Engineer: The target is a LysR family transcriptional regulator from Sphingobium fluviale, possibly a single domain of it: MINAGRKRISRVNVRTFDIGKFDLNLLRALHMLLRERNVTRAANELHVTQQAMSGSLKRLRQHFDDPLFIRVGQHLEPTPMVLIFIES

The starting minibinder is: QSDLELYKAIIRIIFNAVYVKLMDNGNEELAKIAEKEFEEKMAEADSEEDLKSLLKVLKAFAKANEDGDDDDDDDDDDDDDDDDFDDFDDD

A model of the two together, with the target as the first chain:
């Protein structure tokens, strides 16, 4: 529902969201983190280093002002904000 | 749940942020133009290359809002030497 999504993204600080630094690589990183639930495996799938994947996750967190994933044991669990991405 | 649908959902959320910023600055006509172009390009998008083009369009609308005066100058700049940072560069 677009209204429900807009209500949730109203917490995205419009002044801090720098679309100029957002690109398709960040989308690929987010997708692979969601699929693999593990930074090392996501990095391997995209053929980048674990450090590059961690940097992409840091940039995603800054863009959305949300952790997006939290560590549970050996894997990551998505936060509710990522669930919005899936439900749309 | 294809990869493309996920990317589209995220890009739509980004568009909503751009739209809100356009409306907040009083650029309502530009916001309506951006929405129409966004929805047309989203409906036609069927590859990651199309989504890259859509992000570029969103960046252009955000930049037009930021200048306050429009775009008679072209800041589409090419990013040429600004910073090569480089995720994509592999060299």
């Amino acid at each position: 529902m677009i209204n429900a999504g807009r209500k949730r993204i109203s917490r995205v600080n419009v002044r801090t969201f720098d679309i100029g630094k957002f690109d398709l690589n960040l989308l690929r990183a987010l997708h692979m983190l969601l699929r693999e639930r593990n930074v090392t495996r996501a990095a391997n799938e995209l053929h980048v280093t674990q450090q590059a994947m961690s940097g992409s996750l840091k940039r995603l967190r800054q863009h959305f002002d949300d952790p997006l994933f939290i560590r549970v044991g050996q894997h990551l669990e998505p936060t509710p904000m990522v669930l919005i991405f899936i439900e749309s | 749940q294809s990869d493309l649908e996920l990317y589209k959902a995220i890009i739509r959320i980004i568009f909503n942020a751009v739209y809100v910023k356009l409306m907040d600055n009083g650029n309502e006509e530009l916001a309506k133009i951006a929405e129409k172009e966004f929805e047309e390009k989203m409906a036609e998008a069927d590859s990651e290359e199309d989504l890259k083009s859509l992000l570029k369009v969103l960046k252009a609308f955000a930049k037009a809002n930021e200048d306050g005066d429009d775009d008679d100058d072209d800041d589409d700049d090419d990013d040429d030497d600004d910073d090569d940072f480089d995720d994509f560069d592999d060299d």

Where do they meet?

Analyst: Binder helix 1 lays L6, I10, I13 and I14 against a largely hydrophobic surface that includes target F17, F22, L27, L30 and F85. From helix 3, binder L55 touches target D23, and K59 reaches target I19. All structures and changes in binding here are computed, with none measured in a laboratory.

Engineer: With the start as our reference, is the I10L/R12K candidate predicted to be a stronger binder?

Analyst: No, weaker. Binder I10 sits against target L27, L30 and F85, while R12, also on helix 1, has no consistent partner. Both substitutions are conservative, yet the candidate cannot be placed reliably on the target, so contacts offer no explanation and neither can be blamed alone.

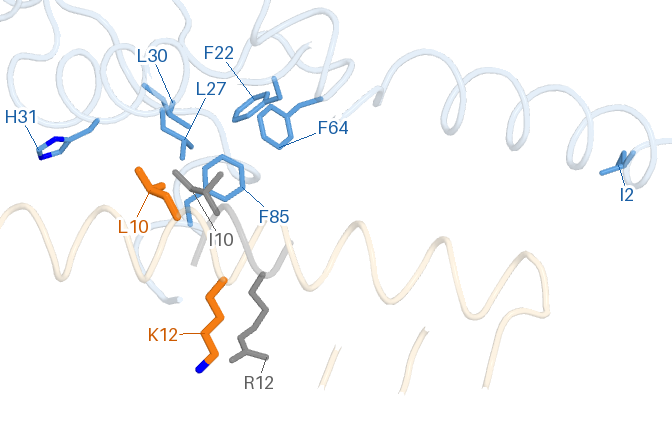
I10L/R12K near target L27, L30 and F85, with old side chains gray, new ones orange and target residues blue. Throughout, dashed lines are the polar contacts of just the one model drawn; some don't hold up in repeat predictions, and the text doesn't count them.

Engineer: Is V20T expected to be deleterious to binding?

Analyst: No, it is neutral. On helix 1, valine only grazes target V14, whereas the similarly sized threonine rests against it. The binder shifts, however, and its N16 stops packing against target R6 and I9. These changes may cancel out, and the reference stands.

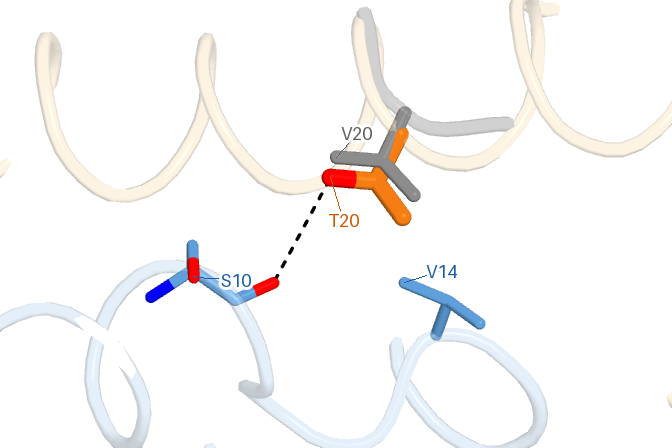
V20T beside target S10 and V14.

Engineer: Suppose I say I10A would impair recognition of the target. True?

Analyst: Not true; predicted recognition improves. Alanine gives up isoleucine's contacts with target L27 and F85, keeps L30 and adds H31. As the binder resettles, its D3 backbone hydrogen-bonds to target H31 and its L6 reaches target R35. The smaller side chain may let helix 1 seat better. This becomes the reference.

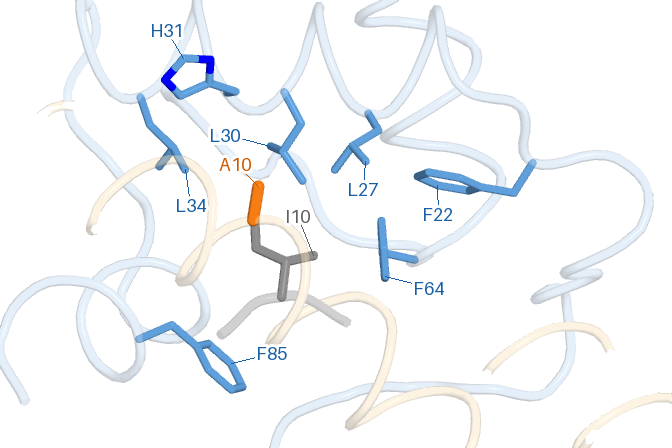
I10A among target L27, L30, H31 and F85.

Engineer: Would you label V20K a gain, a loss or neutral?

Analyst: Neutral in the prediction, so valine stays. In the current reference it touches target I9 and V14. Lysine keeps only V14, plausibly through the hydrocarbon part of its side chain, and the pose moves. This position seems tolerant of polarity.

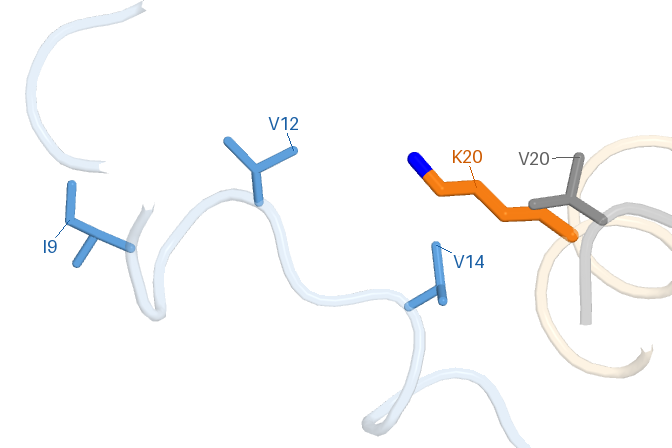
V20K with target I9, V12 and V14.

Engineer: Is the N16V candidate going to bind worse?

Analyst: No, it is predicted to bind better. The helix 1 asparagine touches target I9 and F85 and hydrogen-bonds to the I9 backbone. Valine forfeits that bond but keeps both neighbours and adds target R8 and V12, while binder K21 engages target V14. Nonpolar packing appears to be worth more here than the hydrogen bond. N16V is carried forward.

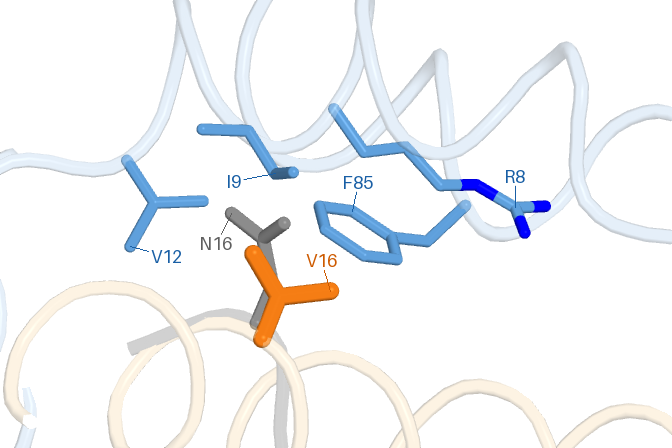
N16V among target R8, I9, V12 and F85.

Engineer: Does A17S make a stronger binder than the reference?

Analyst: No, a much weaker one, as modelled. Both side chains touch target F17 from helix 1, but the pose changes, and binder K21 loses its hydrogen bond to target V14 and its packing against target F17. A hydroxyl may be costly in these oily surroundings, where it would shed water without finding a partner. Alanine stays.

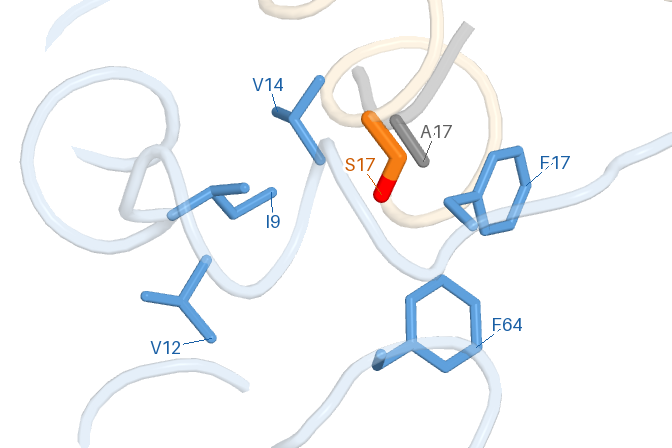
A17S near target V14, F17 and F64.

Engineer: Is E35L deleterious?

Analyst: Yes, the predicted harm is large. On helix 2, glutamate touches target M1 and I2, and leucine retains only I2. That small difference does not explain so large a drop. The substitution is discarded.

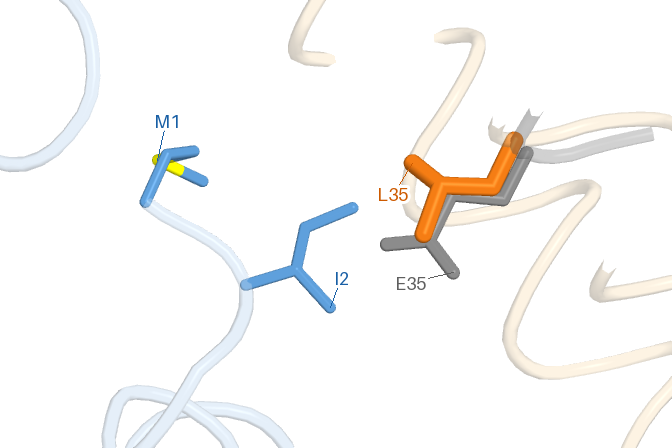
E35L beside target M1 and I2.

Engineer: True or false: L55F would impair recognition.

Analyst: False; recognition is expected to improve. The helix 3 leucine now touches target L24 and L27, and phenylalanine extends that to target F22 and D23. Its broad ring probably covers the patch more fully. Elsewhere, binder I14 meets target F17 and binder Y19 hydrogen-bonds to target R6. L55F joins the reference.

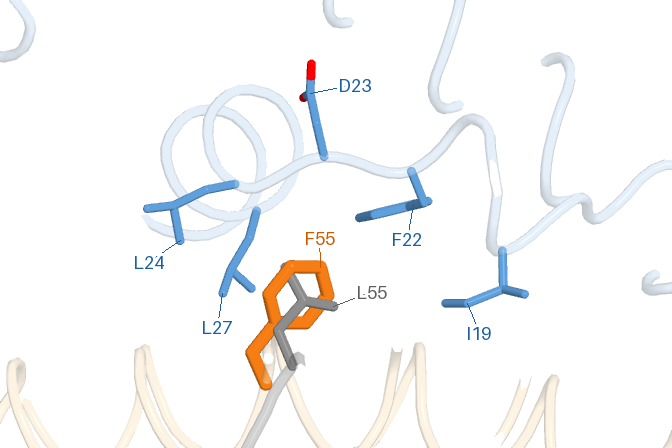
L55F with target F22, D23, L24 and L27.

Engineer: Gain, loss or neutral for I13M/K52E?

Analyst: A predicted gain. On helix 1, the longer, flexible methionine keeps isoleucine's contacts with target F64 and F85 and also reaches L30 and M81. On helix 3, lysine puts a positive charge near target R28, whereas glutamate forms a salt bridge with it and still touches target L24. Fuller packing, matched charges or both could be responsible. Both substitutions are kept.

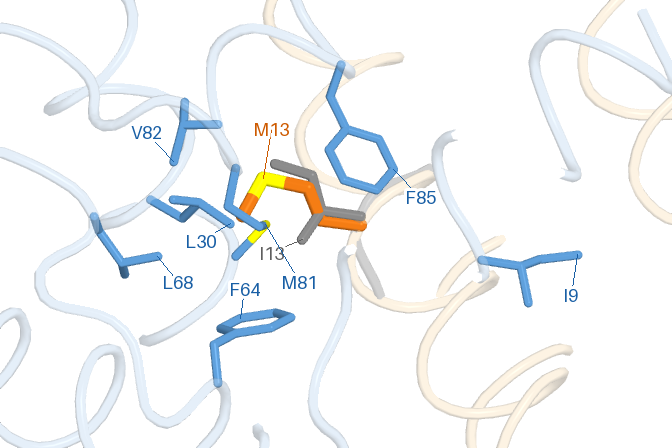
I13M among target L30, F64, M81 and F85.

Engineer: Is F55E going to make binding worse?

Analyst: Yes, far worse by prediction. Glutamate keeps target L24 and L27 and even forms a salt bridge with target R28, but it loses F22 and D23, and the binder shifts. The charge pair apparently cannot replace the ring's coverage, so phenylalanine remains.

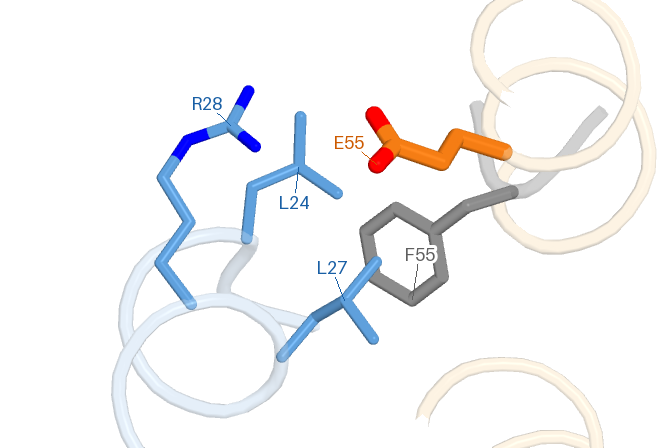
F55E near target L24, L27 and R28, with the old binder laid onto the new pose.

Engineer: Is the A10I/F55L candidate stronger than the reference?

Analyst: No, its computed binding is much weaker. Both positions return to their starting residues. Isoleucine touches target L27, H31 and L34 in addition to alanine's partner L30, but binder M13 loses that same L30. Leucine leaves the ring's patch and touches only target I19. The result agrees with the earlier single substitutions, though the damage cannot be apportioned. Neither reversal is kept.

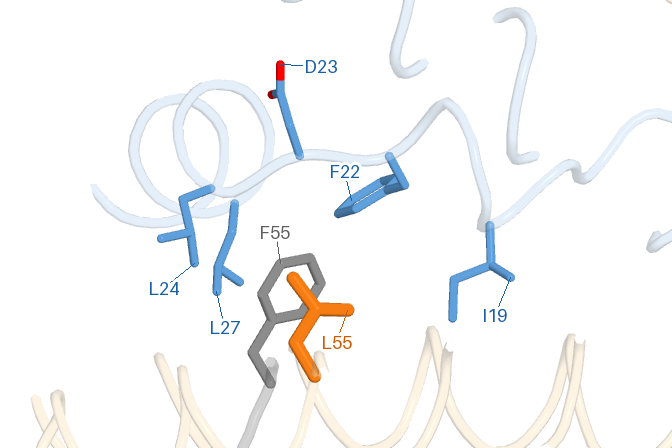
F55L with target I19, F22, L24 and L27.

Engineer: Is F55R deleterious to binding?

Analyst: Yes, severely so in the prediction, and it is set aside. Arginine reaches target L24 and L27 but misses F22 and D23, and binder M13 loses target M81. Since either charge fares badly here, the missing aromatic surface is a likely cause.

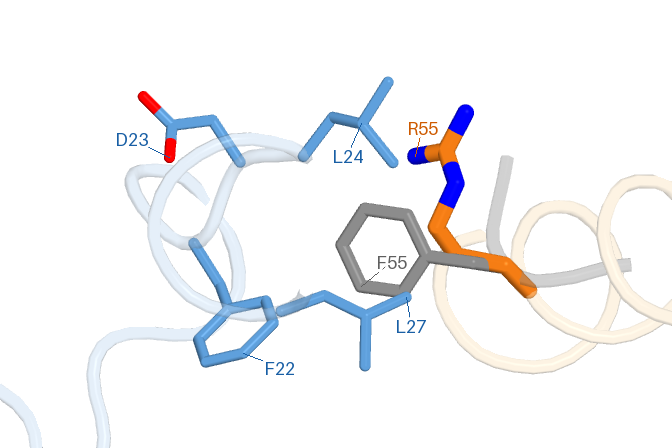
F55R beside target F22, D23, L24 and L27.

Engineer: Take the statement that F55N would impair recognition. Is it true?

Analyst: True; modelled recognition is greatly impaired. Of the ring's partners, asparagine retains only target L27. Although uncharged, it is probably too short and polar to cover this patch. The reference is unchanged.

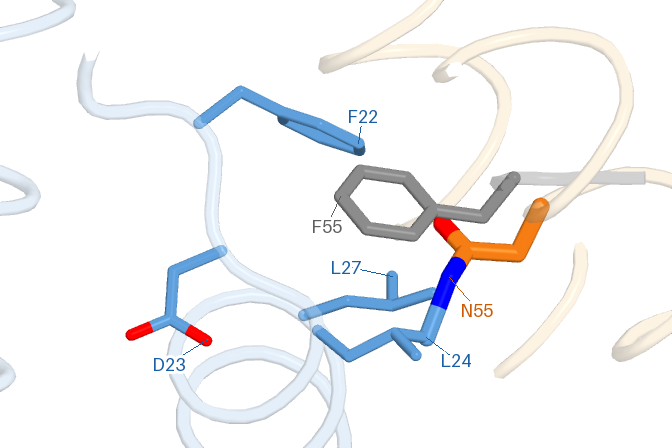
F55N near target F22, D23, L24 and L27.

Engineer: How would you label A9L: gain, loss or neutral?

Analyst: Neutral for predicted binding. The helix 1 alanine touches target F85, and leucine adds target L34 and I86, while binder M13 loses target M81. There seems to be room for bulk without any net reward, so alanine stays.

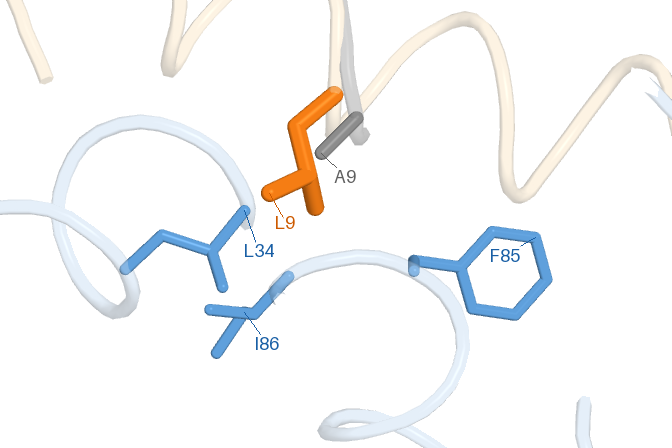
A9L with target L34, F85 and I86.

Engineer: Is the K21A/E52R candidate expected to bind worse?

Analyst: Yes, worse. On helix 1, lysine lies against target V14 and F17 and hydrogen-bonds to the F17 backbone; alanine makes no lasting contact. Arginine at binder position 52 keeps target L24 but loses the salt bridge to target R28, and the pose moves. Either loss could matter, and neither substitution is adopted.

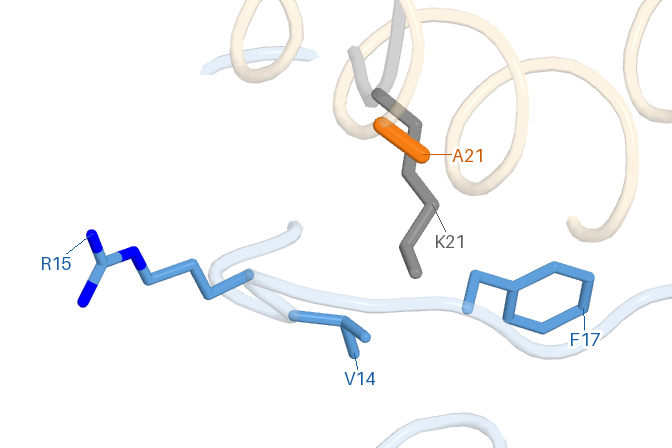
K21A near target V14, R15 and F17.

Engineer: Does A17F give a stronger binder than the reference?

Analyst: No, the two are predicted to be about equivalent. Alanine touches only target F17, while the new ring also reaches target I9, V14 and F64. Binder Y19 and E35 engage target R6, but binder V16 loses target V12 and binder D3 stops packing against target R35. The changes may offset one another, and alanine is retained.

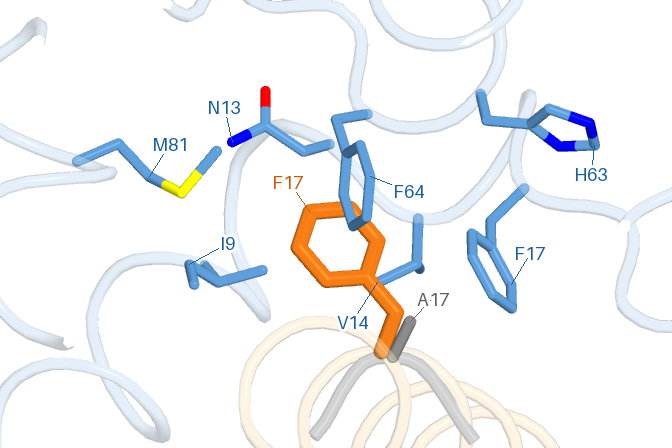
A17F among target I9, V14, F17 and F64.

Engineer: Which design comes out best overall?

Analyst: The one carrying I10A/I13M/N16V/K52E/L55F, which is predicted to bind far better than the start, with a confidently modelled interface: QSDLELYKAAIRMIFVAVYVKLMDNGNEELAKIAEKEFEEKMAEADSEEDLESLFKVLKAFAKANEDGDDDDDDDDDDDDDDDDFDDFDDD

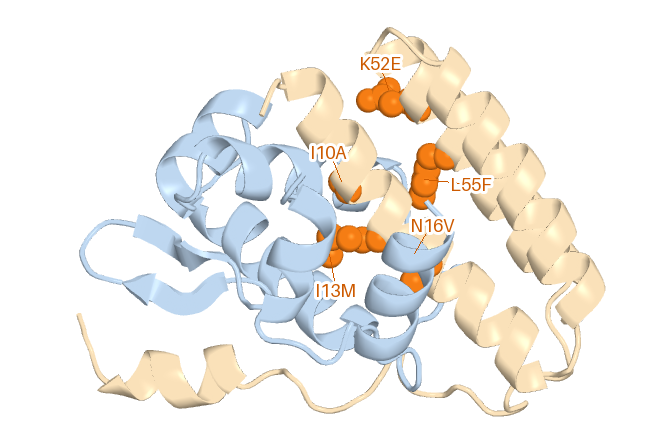
The final complex, with the target pale blue, the binder pale orange and side chains that differ from the start as orange spheres.

Engineer: What does this target want from a binder?

Analyst: The predictions favor a hydrophobic helix 1 face with side chains sized to fit: a small alanine at position 10 against target L30, and valine at 16 against target I9, V12 and F85. On helix 3, they favor phenylalanine at 55, spanning target F22, D23, L24 and L27. Methionine at 13, reaching target M81, and glutamate at 52, opposite target R28, are favored as a pair.

They argue against leucine or the polar and charged replacements at binder position 55, serine at 17, leucine at 35, and giving up K21 and E52 together. Binder position 20 tolerates polar side chains, while extra bulk at 9 or 17 adds contacts without improving predicted binding.